Nanobody design review: a bacterial CENP-V/GFA domain-containing protein

Target sequence: MVASISGSIQGDECIESYFFCQHCGVYTVEVYWDMFSGDEKASVHGPVSKAEGDAQVELIGQCSRPWDKKCRCPAHLSYFGESLD

Starting nanobody: DVQLVESGGGLVQPGGSLRLSCAASGRTISDYAMGWFRQAPGKEREFVVAITSYGNNHDAVSLEGRFTISRDNAKNTVYLQINSLRPEDTAVYYCASRKSLSLAGRHRPGGYDYWGQGTLVTVSS

Computed backbone of the complex, before any changes:
């Protein structure tokens, strides 16, 4: 795992985790949801290009508290957009 | 700002198919995630399907894969293919866009910055 960021979106909590495959030269992203309803879901997304993944990892790295679902720093707002609680 | 205009709605019989279009203007959509939502009379706007800026598709599990999103960045247009139409699919269908990088917010209307005016799909009962 290269980077991870946690957020809360309309009461649902999520974790987005970035994995880089050095052999493949691409990222995969794992999205984990802890839904307000009590449902939990995980999904894997990819491939994400090295260029796109590197930019997202760099943005996440600007946050001092990427694990904090309640963080509203500039990096969190940039990453999650207006949907961030 | 992005302006979105949906088209292709109409009256169809159950079991039929439709293809909706969403023409974007103002900005290119290549950097945007795009989604389709629908709103039946008296109901909240609900998620149908989305496509990320890097091409991954996500649909609502309850729709059983009957809805497919695609994009043509050269035409600045997003499409919604609707198959095996049912009377409960009757709704106004909305195209929406978001610049957010997050994958997690794609299923919520509040996660989208720009919206079209909608196109009506009516499936006869």
């Amino acid at each position: 795992m290269v980077a991870s960021i946690s957020g809360s979106i309309q009461g649902d909590e999520c974790i987005e985790s970035y994995f880089f495959c050095q052999h493949c030269g691409v990222y995969t992203v794992e999205v984990y949801w802890d839904m307000f309803s009590g449902d939990e879901k995980a999904s894997v997304h990819g491939p994400v290009s090295k260029a796109e993944g590197d930019a997202q990892v760099e943005l996440i790295g600007q946050c001092s508290r990427p694990w904090d679902k309640k963080c509203r720093c500039p990096a969190h707002l940039s990453y999650f957009g207006e949907s961030l609680d | 700002d992005v302006q979105l205009v949906e088209s292709g709605g109409g009256l169809v019989q159950p079991g039929g198919s439709l293809r909706l279009s969403c023409a974007a203007s103002g900005r290119t959509i290549s950097d945007y995630a795009m989604g389709w939502f629908r709103q039946a009379p008296g109901k909240e706007r609900e998620f149908v399907v989305a496509i990320t800026s890097y091409g991954n598709n996500h649909d609502a599990v309850s729709l059983e894969g009957r809805f497919t999103i695609s994009r043509d960045n050269a035409k600045n247009t997003v499409y919604l293919q609707i198959n095996s139409l049912r009377p409960e699919d009757t709704a106004v269908y909305y195209c929406a866009s978001r610049k957010s990088l997050s994958l997690a917010g794609r299923h919520r209307p509040g996660g989208y910055d720009y919206w079209g005016q909608g196109t009506l799909v009516t499936v006869s009962s």

The site on this CENP-V/GFA protein combines strand residues (including Ile9, Glu16, Val29, Val31, Trp33 and His45), helical residues (including Ala51, Glu52, Ala55, Gln56, Leu59, Tyr79 and Phe80) and nearby loops. Numbering runs sequentially along each chain, not by an antibody scheme. Every structure and binding change here is a computational prediction, not an observation. The starting nanobody, the first running best, has no reliably placed pose, so its contacts are unknown.

1. The binder's Tyr54 in CDR2 goes to Arg, and Arg108 in CDR3 to Leu. If these mutations are engineered in, the target is predicted to find the binder a looser partner. The pose stays uncertain, leaving no contacts to explain why.

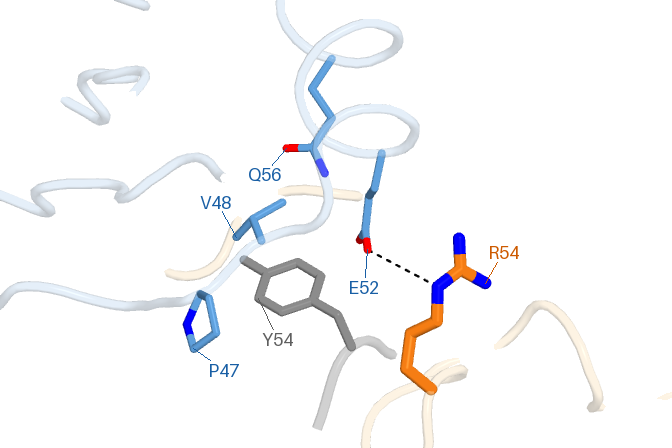
Tyr54 to Arg, with the old side chain gray, the new one orange, and target Pro47, Val48, Glu52 and Gln56 blue. Only one of the repeated predictions is pictured each time, with dashes for its possible hydrogen bonds; only those that persist from model to model count as bonds in the text.

2. In CDR3, Leu101 goes to Ile, Arg106 to Lys and Gly110 to Tyr. Probably, these mutations leave the binder holding the target about as tightly, by prediction. Two conservative swaps and an added ring do not settle its position.

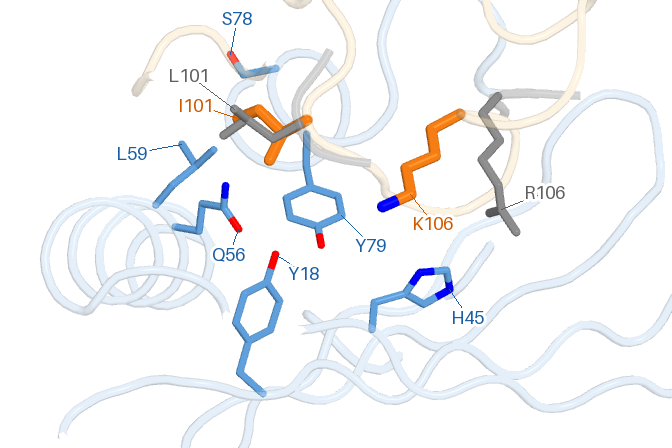
Leu101 to Ile and Arg106 to Lys, with target Tyr18, His45, Gln56, Leu59 and Tyr79.

3. Also in CDR3, Arg108 goes to Asn and Gly111 to Tyr. The modelled interaction roughly keeps the strength of the running best. Tyr111 lies against target Ile9 and Gln10 and hydrogen-bonds to the Ile9 backbone and Asp12, while Asn108 grazes Gln10. These contacts bring no clear gain, and the variant is set aside.

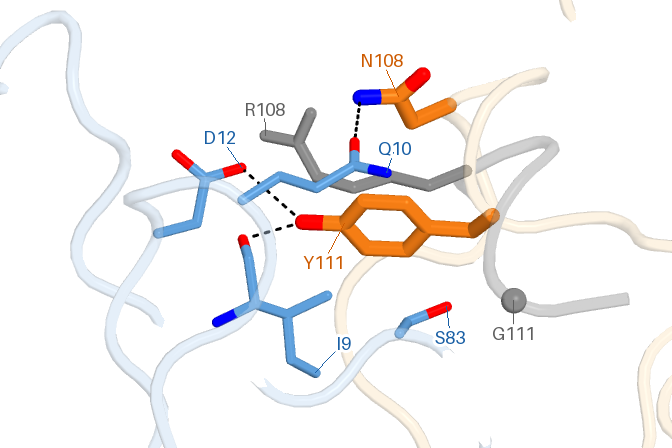
Gly111 to Tyr and Arg108 to Asn, with target Ile9, Gln10, Asp12 and Ser83.

4. Two small CDR3 residues grow: Ser102 to Val and Ala104 to Lys. If this pair is applied, binding is expected to go down. Without a dependable pose, the cause is unclear.

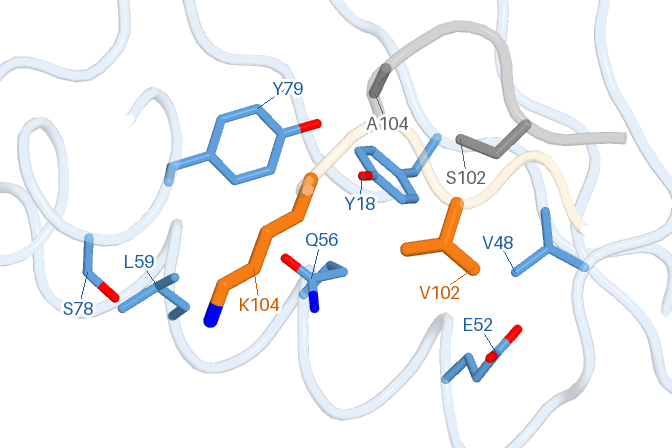
Ala104 to Lys and Ser102 to Val, the old binder laid onto the new pose, with target Tyr18, Glu52, Gln56 and Tyr79.

5. Tyr54 goes to His in CDR2, with Leu103 to Ser and Gly111 to Phe in CDR3. Under these mutations, the predicted interface becomes weaker. Placement remains doubtful, and no single mutation can be blamed.

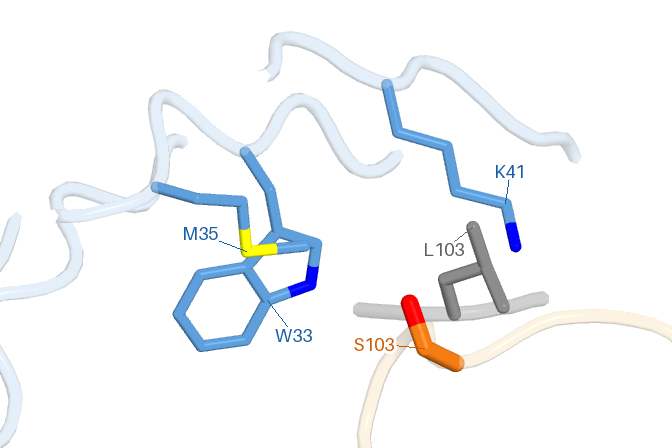
Leu103 to Ser, the old binder laid onto the new pose, with target Trp33, Met35 and Lys41.

6. Asp31 goes to Asn in CDR1 and Asn56 to Asp in CDR2, moving a negative charge between loops. After this exchange, the computed affinity is lower. Again there is no trustworthy pose to interpret.

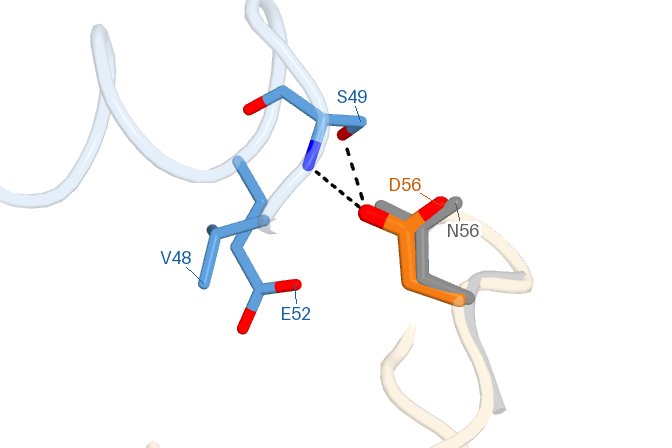
Asn56 to Asp, the old binder laid onto the new pose, with target Val48, Ser49 and Glu52.

7. Tyr54 to Asn in CDR2 accompanies Ser100 to Asp, Leu101 to Ile and Ala104 to Gly in CDR3. With these engineered in, the target is expected to find the binder a looser partner. The pose is unresolved, and the starting design remains the running best.

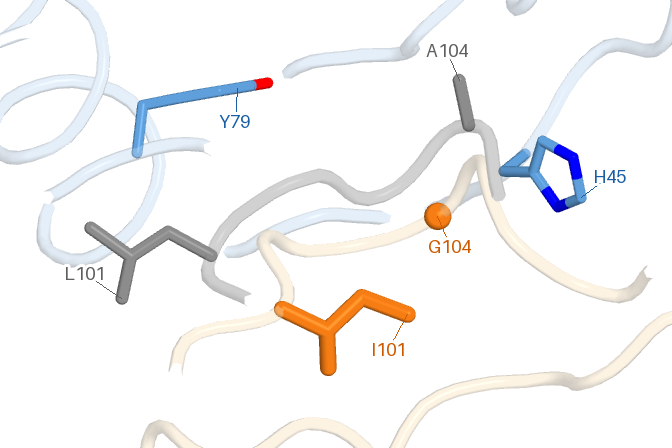
Ala104 to Gly and Leu101 to Ile, the old binder laid onto the new pose, with target His45 and Tyr79.

8. In CDR3, Leu103 goes to Ile and His107 to Tyr. The prediction is that the pair leaves the binder gripping the target far more tightly, and it becomes the running best. Ile103 rests on target Glu16, Val29, Val31 and His45, with its backbone hydrogen-bonded to Glu16, and Tyr107 lies against His45. A branched hydrocarbon on the valines and a ring beside the histidine plausibly anchor the loop together.

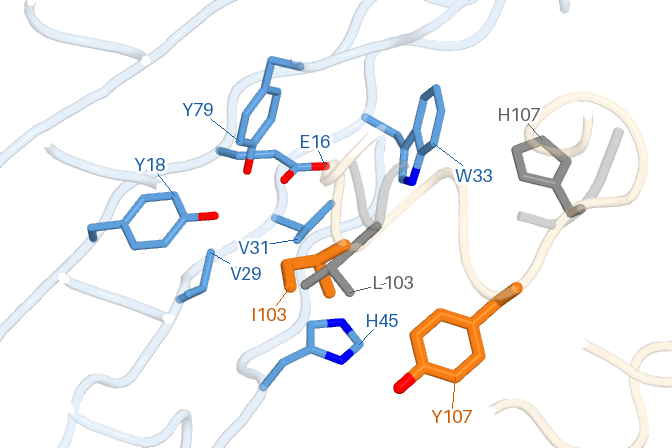
Leu103 to Ile and His107 to Tyr, with target Glu16, Val29, Val31 and His45.

9. Ile103, seated on target Glu16, Val29, Val31 and His45, goes to Asn. The variant's predicted interaction loses a great deal of strength against the running best. The pose becomes uncertain again, probably because a polar amide is a poor partner for the valines. Ile103 stays.

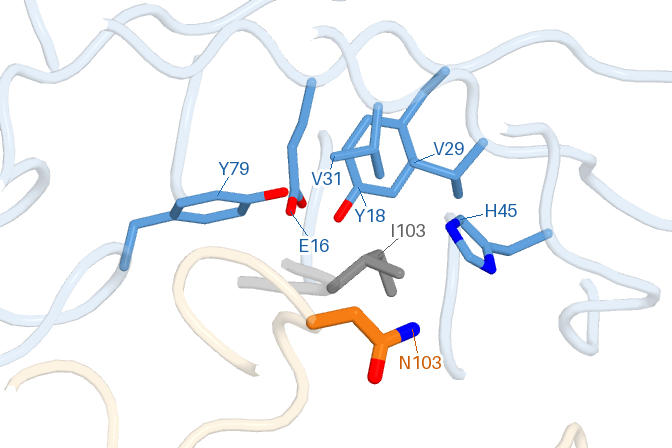
Ile103 to Asn, with target Glu16, Val29, Val31 and His45.

10. Tyr107, which leans on target His45, goes to Arg. If this is applied, modelled binding goes down. Arg107 only brushes His45, and a new contact between binder Asp113 and target Glu82 does not compensate. The flat ring likely covers the histidine better than a flexible charged chain, and Tyr107 stays.

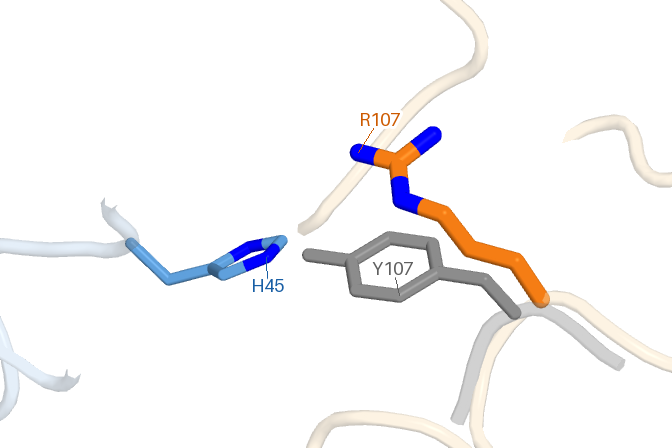
Tyr107 to Arg, with target His45.

11. Tyr54, lying on target Ala51 and Glu52, goes to Arg. Under this mutation, the interface is predicted to become stronger, and Arg54 is carried forward. It makes no consistent contact itself. Binder His58 replaces Asn56 as a hydrogen-bond partner of Glu52 and Ala104 reaches target Val31, while Leu101 loses packing on Gln56 and Ile103 on Glu16. General attraction to an acidic target may help, but the contacts do not explain the gain.

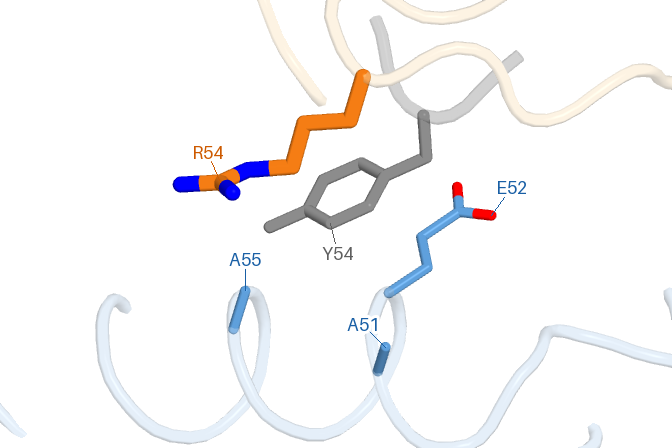
Tyr54 to Arg, with target Ala51, Glu52 and Ala55.

12. Ala104, which touches target Val31 and Trp33 and bonds through its backbone to Glu16, goes to Asp. Gly111, with no lasting contact, goes to Ala. After these mutations, the predicted affinity is higher, and both are kept. Asp104 retains those contacts and adds a hydrogen bond to Trp33, while Ala111 skims Ser83. Binder Arg108 leaves Trp33 to bond with Ser83, and Ile103 regains its Glu16 packing. These gains may outweigh binder Asp113 approaching the like-charged Glu82.

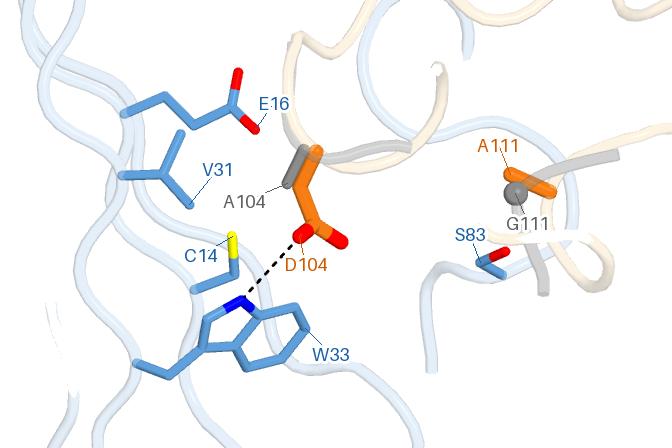
Ala104 to Asp and Gly111 to Ala, with target Glu16, Val31, Trp33 and Ser83.

13. Thr52 goes to Ser, Asn56 to Thr, Ser100 to Gly and Asp104 to Ala. Beforehand, Thr52 grazes target Glu52, Asn56 hydrogen-bonds to it, Ser100 rests on Phe80, and Asp104 contacts Glu16, Val31 and Trp33. With all four engineered in, the target is predicted to find the binder a much looser partner. The hydrogen bonds from position 56 to Glu52 and from 104 to Trp33 vanish, and Gly100 merely skirts Ser78 through Gly81. Binder Arg108 trades its Ser83 bond for Trp33 packing and an Asp12 salt bridge. The combined losses probably outweigh that, and the variant is dropped.

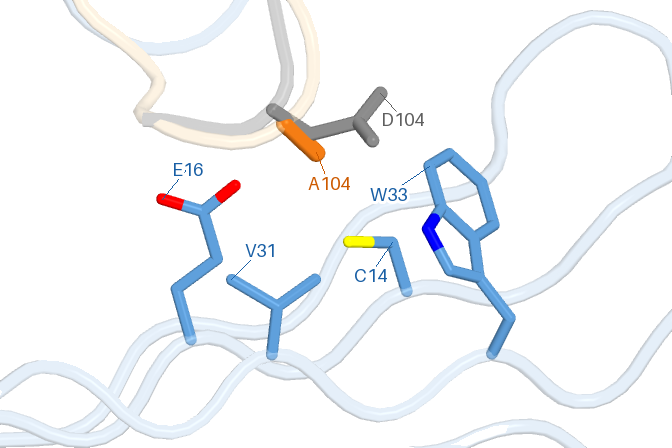
Asp104 to Ala, with target Cys14, Glu16, Val31 and Trp33.

14. Gly105 in CDR3, which has no regular target contact, goes to Leu. Most likely, according to the model, this leaves the binder holding the target far less tightly. No reliable pose survives, and Gly105 stays. The loop may be unable to accommodate the bulk with its present neighbours.

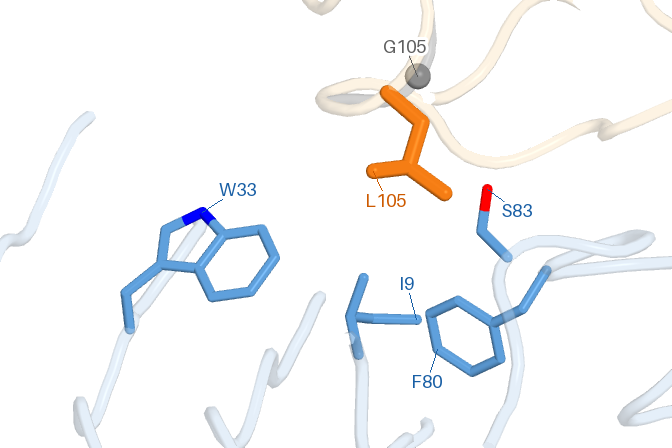
Gly105 to Leu, with target Ile9, Trp33, Phe80 and Ser83.

15. Thr52 goes to Ser, Arg54 back to Tyr, Ser100 to Gly and Gly105 to Leu. In the running best, Thr52 grazes target Glu52, Arg54 now lies against it, Ser100 touches Phe80 and Gly105 is free. The predicted interaction gains strength over the running best, and all four are carried forward. Ser52 hydrogen-bonds to Glu52, Tyr54 covers Ala51, Glu52 and Ala55, and Leu105 meets Ile9 and Trp33. Binder Arg98 bonds to Ser83 and the Phe80 backbone, though Ile103 and Asp104 lose some packing. Leu105 was costly alone, so its surroundings evidently matter. Gly100, only lightly touching the target, may let the loop adjust, but no variant isolates this.

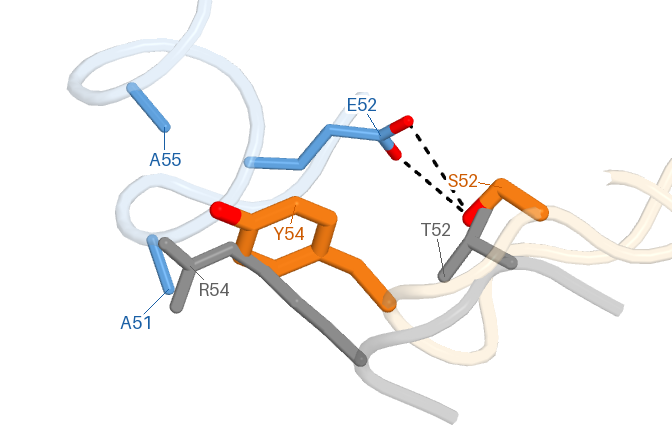
Arg54 to Tyr and Thr52 to Ser, with target Ala51, Glu52 and Ala55.

16. Asn56 goes to Thr, Asp104 back to Ala and Arg108 to Leu. Asn56 touches and hydrogen-bonds to target Glu52, Asp104 touches Val31 and bonds to Glu16, Trp33 and His45, and Arg108 rests on Trp33. If these are applied, binding is expected to go up, and the variant becomes the running best. Thr56 keeps the Glu52 bond, Ala104 keeps the backbone bond to Glu16 while packing on Val31 and Trp33, and Leu108 sits on Trp33. Binder Leu101 reaches Leu59 and Leu105 reaches Phe80, though Arg98 loses Ser83. A more continuous nonpolar surface around Trp33 may explain the gain.

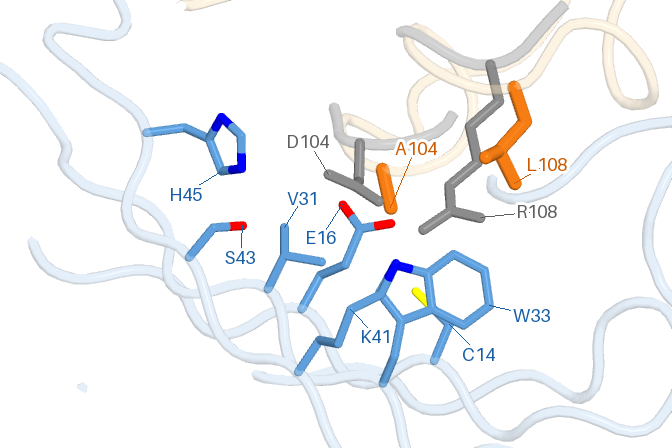
Asp104 to Ala and Arg108 to Leu, with target Glu16, Val31, Trp33 and His45.

Variant 16 is the best overall, with a confident modelled interface and far stronger predicted binding than the start. It carries Ser52, Thr56, Gly100, Ile103, Leu105, Tyr107, Leu108 and Ala111, with Tyr54 and Ala104 restored.

Final nanobody: DVQLVESGGGLVQPGGSLRLSCAASGRTISDYAMGWFRQAPGKEREFVVAISSYGTNHDAVSLEGRFTISRDNAKNTVYLQINSLRPEDTAVYYCASRKGLSIALRYLPGAYDYWGQGTLVTVSS

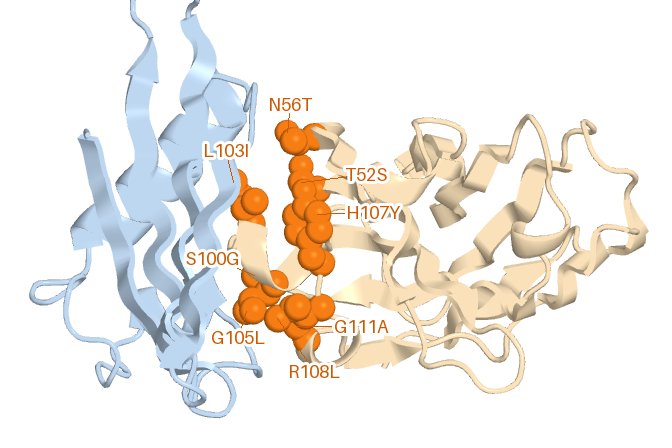
The final complex, target pale blue and binder pale orange, with side chains that differ from the start as orange spheres.

The predictions favor a largely nonpolar CDR3 across the target's strands: Ile103 on Val29 and His45, the Tyr107 ring on His45, and Ala104, Leu105 and Leu108 around Trp33. Binder Leu101 and Ser102 hold target Tyr79 through packing and backbone bonds, and Arg98 bonds to the Phe80 backbone. The target's acids favor hydrogen-bond donors: Glu16 takes Ser102 and the backbone of 103 and 104, while Glu52 takes Ser52, Thr56 and a salt bridge from Arg106, with Tyr54 packed alongside.

The predictions argue against a polar residue such as Asn at binder position 103, Arg in place of Tyr107, and Leu105 introduced alone. Positions 54 and 104 accept either charged or uncharged side chains depending on context. Ser52, Thr56, Gly100 and Ala104 fared badly in one background yet all belong to the best design, so they are best judged in combination with their neighbours.